Substitutions in a minibinder against a Bacillales thioesterase II

The target was a thioesterase II family protein from Bacillales.

Target sequence: MDKNNWFKTLKDGTSKQIILFPYAGGMSNAFNVLEKSDLFKSDFKIIMFNMPGHDLNKDKLYYDVEELCNRIAPMIENILTMPTILFGYSMGGAIVYELCNKLESLKFIEKVVIAAANPPKVTSRECAEIDVIEQQVKKNISSLLLRADLNGDQTEIFESMYDYLFPIFCADVHLYYSASDRNKIINVKAQILFGEEDPKVNRDTVSYWNDYFYEMEVVKFHGGHMFLNDAVNTENLSKIITG

Starting minibinder: MDFEEFAKMEIKKYAGGSSNPKKRKKKKKKLKKFLDALYELLVIAFGMFFFGLSDDDIDRLLRRLR

The two are predicted to dock like this:
């Protein structure tokens, strides 16, 4: 058992396992929406990756996906004892891609599932703009505060929670955009999921994942970037993962 | 610090002033609901802001606080 809770078993299982890698800002509860799904009723062992510097994992914040994966690949290799699905949502997709390039062997990796994430070819074009994006987020959150029409105590709580979350979120966004093309085709099947209303991660941009995996399947879901949180998608997502 | 620790600190700060135990418990419960809703809103909104989401998406999130 690791002392910083890097990996936590959410459900025991007997035949296959899945490791869940969260979206930016995701805490240990990031996938709680799936708790009543068919995935959680299956025979899968379900493992949550707890991002360092977030709620349960007291390690430092990471800004670079290669640095993170160099740290965690040896831990994951100790977990790879049965057929395994790596599931990455948004930022987690960048982590899954990098892991596939860092793991000593992909023998136990039955497939990867990358949801709401663009491949490095797309994200590398956006990397130079990350500081502009951070400033725009600050501006948009300030606008959100004004529009929420909160009372004095609520405003103070909002600002306190913003101060708590923003550094974590900034680190995770930097990590997502740090993903680099490793110039090889990964010999693992990929399922690429996206929300039909997602303005940035769409059929055109995710098609570039075909340059990274020997075989891929693209699946469209109802909703936008956070389609995970739309209850209508829960059972279809479970079916895709387990199928 | 995890979210539960953060939430406990905020509840203690803003709900600890009433001398009536029953009124204090009710205020803590209401404040916890607000903290949970705000946490969810901000996590979703951060994701939305980084990926270029519309004002309509923001309005939907704000209605959850009201």
């Amino acid at each position: 058992m690791d002392k910083n809770n890097w990996f936590k078993t959410l459900k025991d299982g007997t035949s296959k396992q899945i490791i869940l890698f969260p979206y930016a800002g995701g805490m240990s509860n990031a996938f709680n929406v799936l708790e009543k799904s068919d995935l959680f009723k299956s025979d899968f062992k379900i493992i949550m990756f707890n991002m360092p510097g977030h709620d349960l994992n007291k390690d430092k914040l990471y800004y670079d996906v290669e640095e993170l994966c160099n740290r965690i690949a040896p831990m994951i290799e100790n977990i790879l004892t049965m057929p395994t699905i790596l599931f990455g949502y948004s930022m987690g997709g960048a982590i899954v891609y990098e892991l596939c390039n860092k793991l000593e062997s992909l023998k136990f990796i039955e497939k990867v599932v990358i949801a709401a994430a663009n491949p490095p070819k797309v994200t590398s074009r956006e990397c130079a703009e990350i500081d502009v994006i951070e400033q725009q987020v600050k501006k948009n959150i300030s606008s959100l505060l004004l529009r929420a029409d909160l009372n004095g105590d609520q405003t103070e709580i909002f600002e306190s929670m913003y101060d708590y979350l923003f550094p974590i979120f900034c680190a995770d966004v930097h990590l997502y955009y740090s993903a680099s093309d490793r110039n090889k085709i990964i010999n693992v099947k990929a399922q690429i999921l996206f929300g039909e209303e997602d303005p940035k991660v769409n059929r055109d941009t995710v098609s570039y994942w075909n340059d990274y995996f020997y075989e891929m399947e693209v699946v469209k879901f109802h909703g936008g970037h956070m389609f995970l949180n739309d209850a209508v998608n829960t059972e279809n997502l479970s079916k895709i993962i387990t199928g | 610090m995890d979210f539960e620790e953060f939430a406990k600190m905020e509840i203690k700060k803003y709900a600890g002033g009433s001398s009536n135990p029953k009124k204090r418990k009710k205020k803590k419960k209401k404040l916890k609901k607000f903290l949970d809703a705000l946490y969810e809103l901000l996590v979703i909104a951060f994701g939305m802001f980084f990926f270029g989401l519309s004002d309509d998406d923001i309005d939907r999130l704000l209605r959850r606080l009201r």

All complexes were modelled, and every effect on binding was judged from those predictions rather than measured.

Mutant 1 carried asparagine in place of Asp2 and glutamine in place of Ile58. In the starting binder, these residues lay against the target's Asp55 and Arg147, respectively. The mutant was a poorer predicted binder than the starting design, which remained the current lead. Asn2 made a hydrogen bond to the target's Asp55 backbone, while Gln58 made one to Arg147 and touched Leu144. The added bonds did not explain the decline, and neither substitution could be blamed individually.

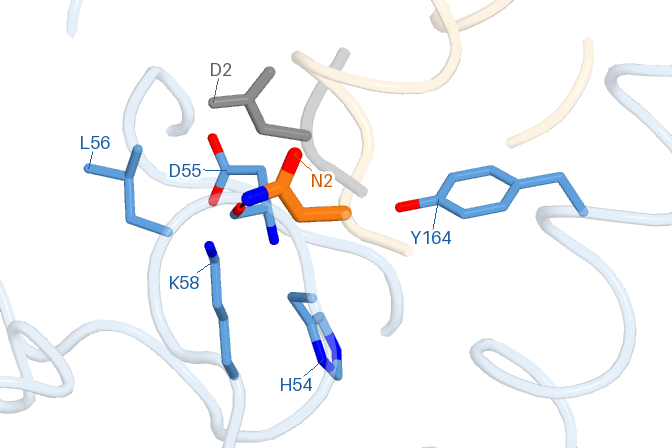
Asparagine in place of Asp2 near target Asp55, Leu56 and Lys58, with the old side chain gray, the new one orange and target residues blue. In every panel, a dashed line is a polar contact in that particular model; only those that persist from model to model count as bonds in the text.

Mutant 2 had proline in place of Tyr39 and valine in place of Phe46, both in the binder's second helix. Tyr39 had contacted the target's Met27, Met161 and Leu165, and Phe46 had nestled among Val137, Ile141, Tyr162, Leu165, Phe166 and Phe169. The pair was predicted to diminish binding severely, and no reliable complex emerged. Proline may have disrupted the helix, valine may have underfilled the hydrophobic pocket, or both.

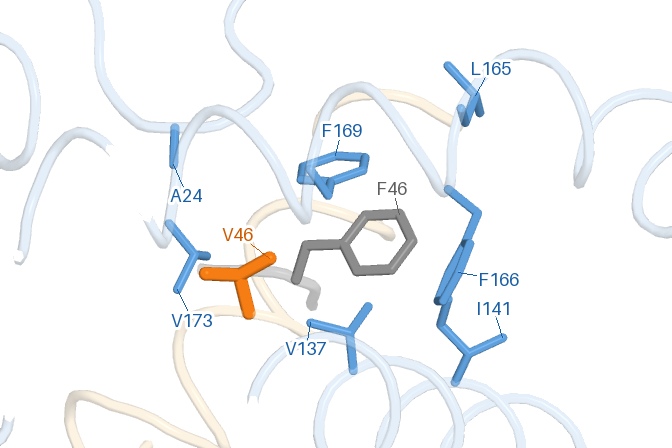
Valine in place of Phe46, with target Val137, Ile141, Leu165, Phe166 and Phe169.

Mutant 3 put histidine in place of Arg66, the binder's last residue, which had hydrogen-bonded to the backbone of target Arg147. This was a better predicted binder and became the current lead. His66 bonded to the backbone of target Ala148 instead, and the binder's Phe50 gained contact with target Phe166 and Cys170. Removing a positive charge near Arg147 may have helped.

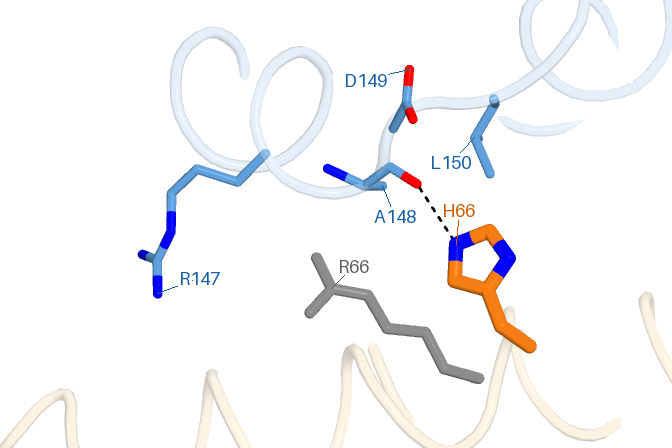
Histidine in place of Arg66, beside target Arg147, Ala148 and Leu150.

Mutant 4 combined glutamate in place of Phe34 with valine in place of Leu65. Phe34, in the second helix, had covered the target's Leu150, Gln154 and Ile157, and Leu65, in the third, had also touched Leu150. The result was a much poorer predicted binder than the current lead, with no dependable bound arrangement. Introducing a charge and shortening a side chain probably stripped nonpolar cover from the area around Leu150.

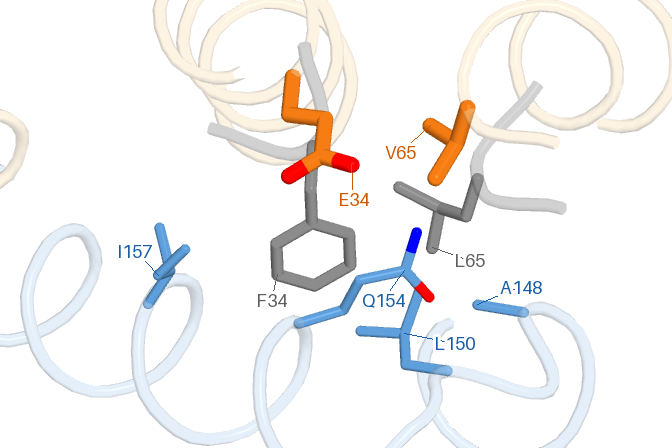
Glutamate in place of Phe34 and valine in place of Leu65, with target Leu150, Gln154 and Ile157.

Mutant 5 had lysine in place of Glu10 and valine in place of Leu62. Glu10, in the first helix, had only grazed the target's Ile157 and Ser160, whereas Leu62, in the third, rested on Leu144, Arg147 and Ala148. Together they were predicted to diminish binding. Lys10 hydrogen-bonded to Ser160, but Val62 no longer reached Leu144. That lost packing may have outweighed the new bond, although the charge reversal could also have contributed.

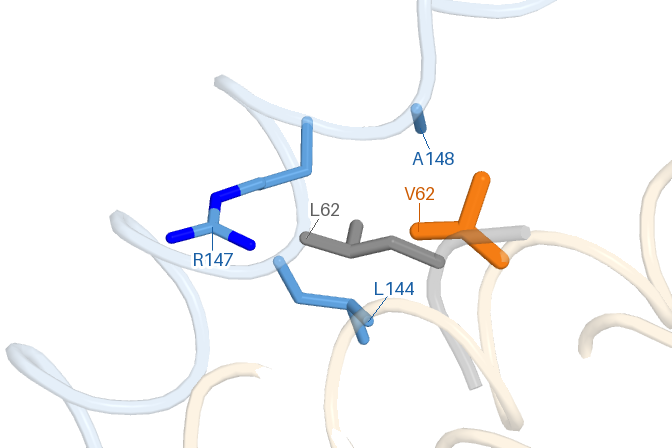
Valine in place of Leu62, facing target Leu144, Arg147 and Ala148.

Mutant 6 placed isoleucine in place of Leu62, the binder's contact with target Leu144, Arg147 and Ala148. It was a poorer predicted binder than the current lead. Ile62 kept the same partners, so its contacts did not explain the result, though the binder's Phe50 lost touch with target Glu134, Phe166 and Cys170. Isoleucine, like valine, branches close to the backbone and may have suited this helical position less well than leucine.

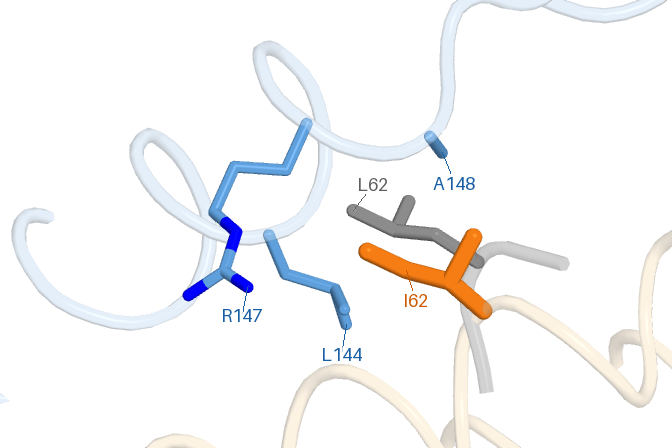
Isoleucine in place of Leu62, facing target Leu144, Arg147 and Ala148.

Mutant 7 introduced methionine in place of Ala45, a second-helix residue that had just brushed the target's Leu144. The substitution was predicted to diminish binding. Met45 reached target Asn140 and Ile141, but the binder's Phe49 and Phe46 lost their respective contacts with those same residues. The longer side chain apparently competed with its neighbours for surface they already covered.

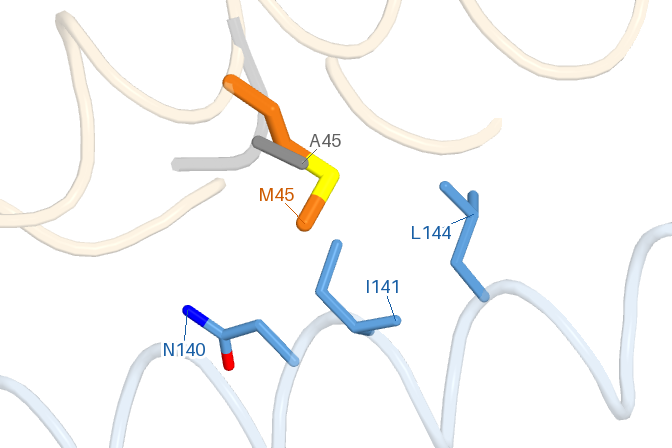
Methionine in place of Ala45, near target Asn140, Ile141 and Leu144.

Mutant 8 had arginine in place of Phe3, which began the first helix and hydrogen-bonded through its backbone to the target's Tyr164. A poorer predicted binder resulted. Arg3 kept that bond and also leaned on Tyr164, so the local contacts offered no explanation. Farther away, the binder's Phe50 lost target Phe166 and Cys170, hinting at a small change in seating.

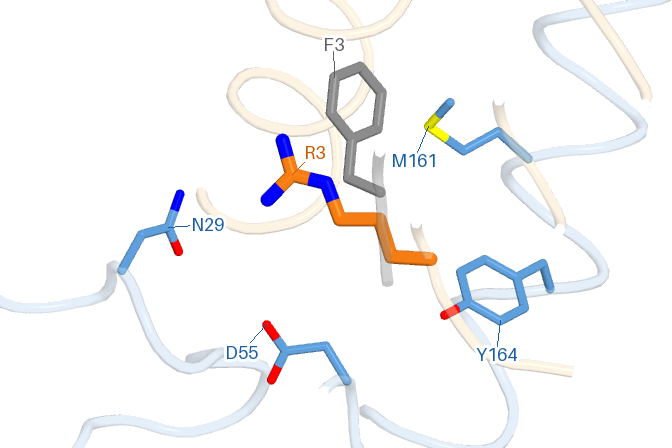
Arginine in place of Phe3, with target Asp55, Met161 and Tyr164.

Mutant 9 carried histidine in place of Tyr14 and arginine in place of Leu35. Tyr14, in the first helix, had lain against the target's Asp153 and Ile157 and hydrogen-bonded to Glu156. Leu35, in the second, had lightly touched Ile157 and Met161. This combination was predicted to diminish binding sharply. His14 still touched Glu156 and Ile157 but lost the hydrogen bond and the Asp153 contact, while Arg35 sat against Met161. Both the missing bond and a charge on a nonpolar surface were plausible costs.

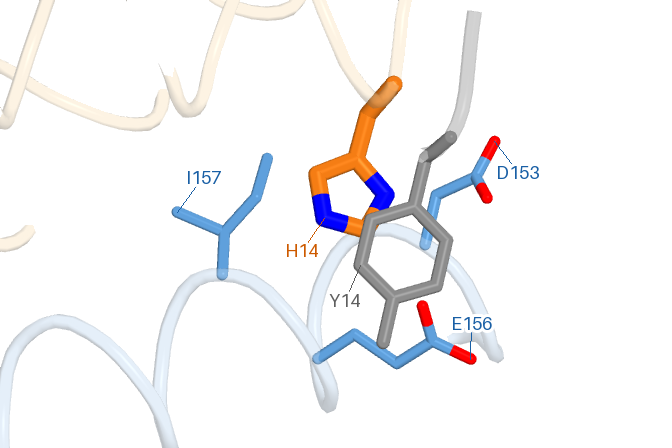
Histidine in place of Tyr14, beside target Asp153, Glu156 and Ile157.

Mutant 10 had isoleucine in place of Leu31, methionine in place of Leu41 and tryptophan in place of Phe49. In the second helix, Leu31 had skimmed the target's Ile157 and Leu41 had contacted Leu144. Phe49, in the following loop, had rested on Val137, Asn140 and Ile141. The mutant was a better predicted binder, and all three substitutions entered the current lead. The binder shifted on the target: Met41 met Phe158, Trp49 settled against Ile133, Phe169 and Val173, and Ile31 remained peripheral. The larger ring may have suited this hydrophobic site, previously held by the binder's Phe50, but its contribution was not isolated.

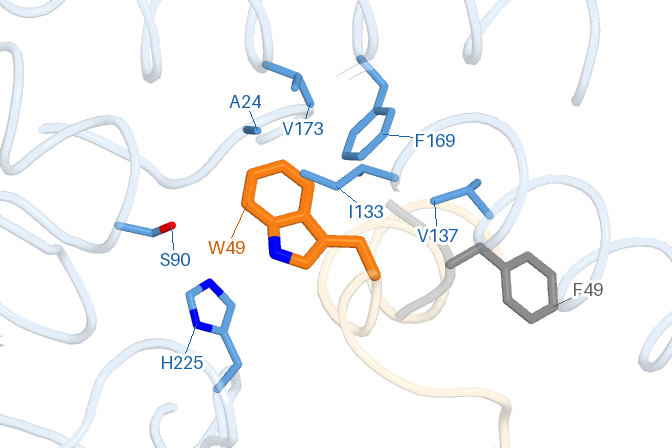
Tryptophan in place of Phe49, with target Ile133, Val137, Phe169 and Val173.

Mutant 11 combined threonine in place of Asp2, leucine in place of Phe3 and aspartate in place of Trp49. Asp2 had formed a salt bridge with the target's Lys58, Phe3 had touched its Asp55, Met161 and Tyr164, and Trp49 had occupied the Ile133, Phe169 and Val173 site. Predicted binding was essentially unchanged, and the current lead was retained. Thr2 touched target Asp55 and Leu56, Leu3 made backbone hydrogen bonds to Asp55 and Tyr164, and Asp49 bonded to Gln136 and Lys200. These contacts may have offset the loss of the aromatic rings.

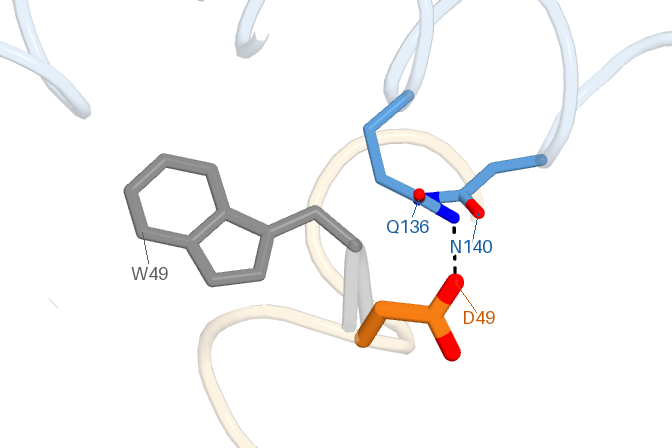
Aspartate in place of Trp49 near target Gln136 and Asn140, with the old binder overlaid on the new pose.

Mutant 12 had alanine in place of Phe46 and isoleucine in place of Leu62. Phe46 had filled the target pocket lined by Val137, Ile141, Tyr162, Leu165, Phe166 and Phe169, and Leu62 had contacted Leu144, Arg147 and Ala148. This was a far poorer predicted binder. Ala46 touched only Phe169, and Ile62 lost Leu144. The emptied pocket probably compounded the cost of isoleucine, already unfavorable alone in mutant 6.

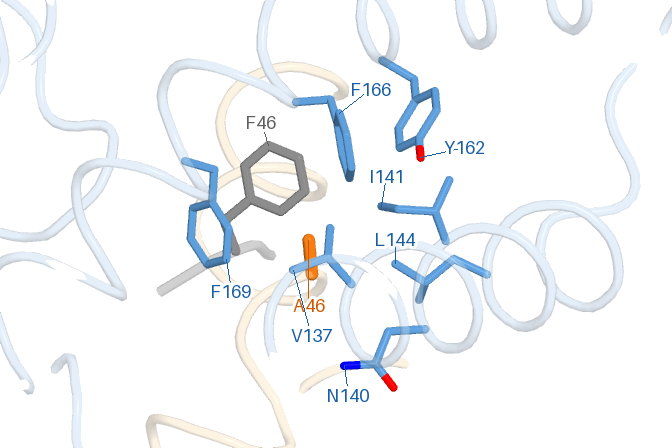
Alanine in place of Phe46, with target Val137, Ile141, Tyr162, Phe166 and Phe169.

Mutant 13 brought together glutamine in place of Phe34, tyrosine in place of Phe50 and tryptophan in place of Leu62. On the target, Phe34 had covered Leu150, Gln154 and Ile157, Phe50 had touched Lys200 and His225, and Leu62 had met Leu144, Arg147 and Ala148. The set was predicted to diminish binding greatly, and the binder could not be placed with confidence. Added polarity at 34 or 50, or excess bulk at 62, could have been responsible.

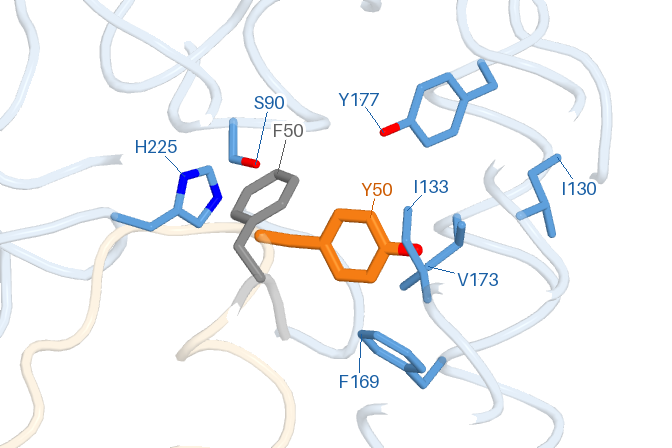
Tyrosine in place of Phe50 near target Phe169, Val173, Tyr177 and His225, with the mutant overlaid on the earlier design's pose.

Mutant 14 had threonine in place of Asp2 and methionine in place of Leu42. Asp2 had paired with the target's Lys58, while Leu42, in the second helix, had contacted Ile141, Phe158, Met161 and Leu165. The substitutions were predicted to boost binding, and both joined the current lead. Thr2 lay against target Asp55 and Leu56, and the binder's Glu5 took over the Lys58 salt bridge. Met42 exchanged Ile141 for Tyr162, perhaps because its flexible chain fitted the hydrophobic surface more closely. Neither substitution could be credited alone.

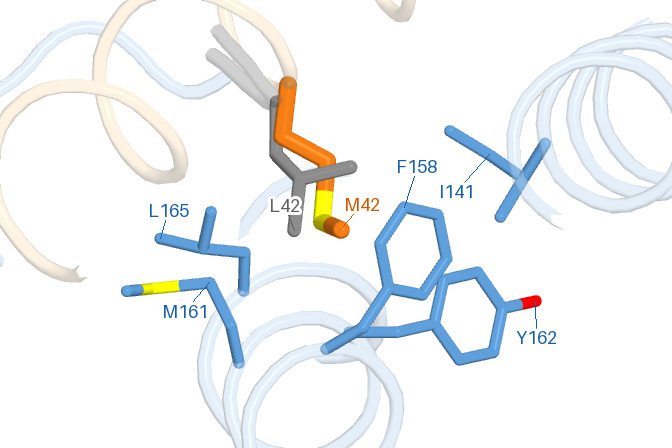
Methionine in place of Leu42, among target Ile141, Phe158, Met161, Tyr162 and Leu165.

Mutant 15 carried asparagine in place of Phe50, glutamate in place of Asp55 and glutamate in place of Asp57. The binder's Phe50 had rested on target Pro199, Lys200 and His225. In its third helix, Asp55 had formed a salt bridge with target Arg147, and Asp57 had no consistent partner. The mutant was a much poorer predicted binder. Glu55 preserved the bridge and Glu57 stayed unengaged, while Asn50 touched target Tyr177 and made a backbone hydrogen bond to Lys200. Loss of the aromatic ring was the likeliest cause, though it was not tested separately.

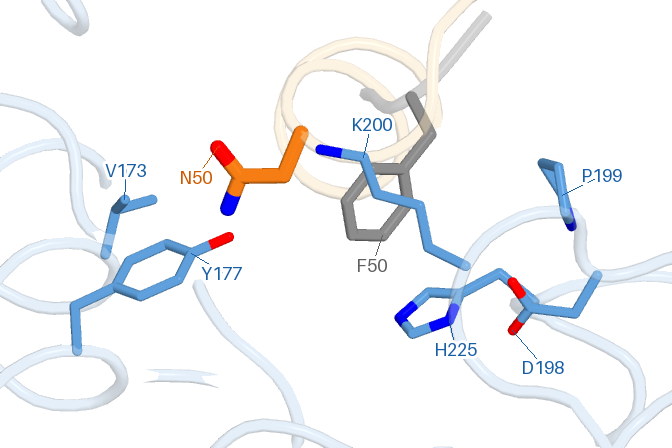
Asparagine in place of Phe50, with target Tyr177, Pro199, Lys200 and His225.

Mutant 16 had alanine in place of Phe46, whose ring had sat among the target's Val137, Ile141, Tyr162, Leu165, Phe166 and Phe169. On its own, this substitution was predicted to diminish binding. Ala46 kept only Ile141 and Phe169 and added a backbone hydrogen bond to Asn140. The binder's Met42 and Val43 also reached Phe169, but apparently could not replace the ring, consistent with mutants 2 and 12.

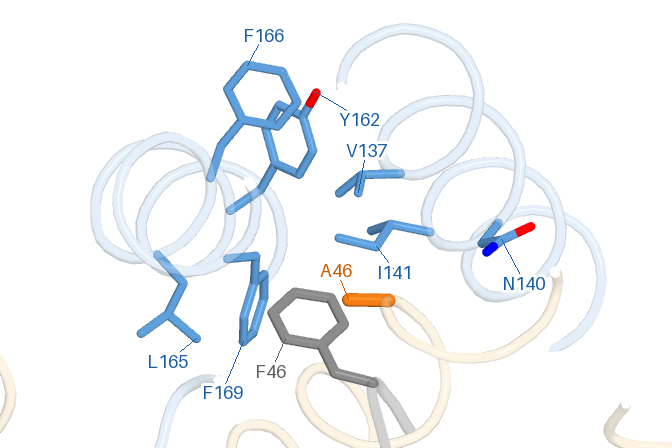
Alanine in place of Phe46, with target Val137, Asn140, Ile141, Leu165 and Phe169.

Mutant 17 put tyrosine in place of Leu53, a loop residue that had contacted the target's Asn140 and Leu144 and hydrogen-bonded to Asn140 through its backbone. It was a far poorer predicted binder. Tyr53 lay against target His225 and Met226 instead, and the binder's Glu5 and Tyr39 lost their bonds to target Lys58 and Asn29. The ring probably could not fit the leucine's site and forced a rearrangement.

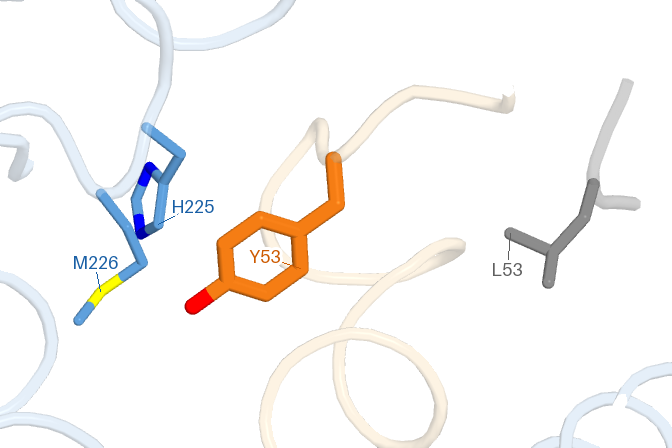
Tyrosine in place of Leu53 near target His225 and Met226, with the old binder overlaid on the new pose.

The best design overall was mutant 14, a far better predicted binder than the starting design, with a confidently modelled interface. It carried Thr2, Ile31, Met41, Met42, Trp49 and His66.

Final minibinder: MTFEEFAKMEIKKYAGGSSNPKKRKKKKKKIKKFLDALYEMMVIAFGMWFFGLSDDDIDRLLRRLH

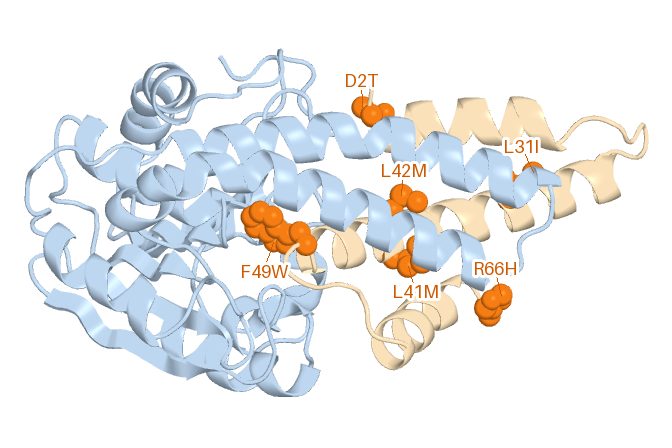
The final complex, with the target pale blue, the binder pale orange and side chains that differ from the start as orange spheres.

The predictions favored a binder with a hydrophobic second helix laid along the target's nonpolar surface. That meant an aromatic ring at binder position 46 for the pocket around target Phe166 and Phe169, with Phe34, Leu38, Tyr39 and Met42 covering the stretch from Leu150 to Leu165. Position 45 did better small. In the following loop, the favored arrangement placed Trp49 near target Ile133 and Phe169 and Phe50 near Pro199 and His225, although aspartate at 49 was tolerated alongside other substitutions. Leucine was preferred at binder positions 53 and 62, both against target Leu144.

Around this core, the binder's Asp55 and Asp59 paired with target Arg147, Glu5 with Lys58, and Tyr14 with Glu156, while Phe3 and Phe6 covered Met161 and Tyr164. The predictions favored histidine over arginine at binder position 66, and argued against shrinking Phe46, enlarging Ala45 or Leu53, and using isoleucine at 62 or arginine at 3. Proline at 39 and polar residues at 34, 35 or 50 were also suspect, though only tested in combinations. New hydrogen bonds seldom appeared to repay lost hydrophobic packing.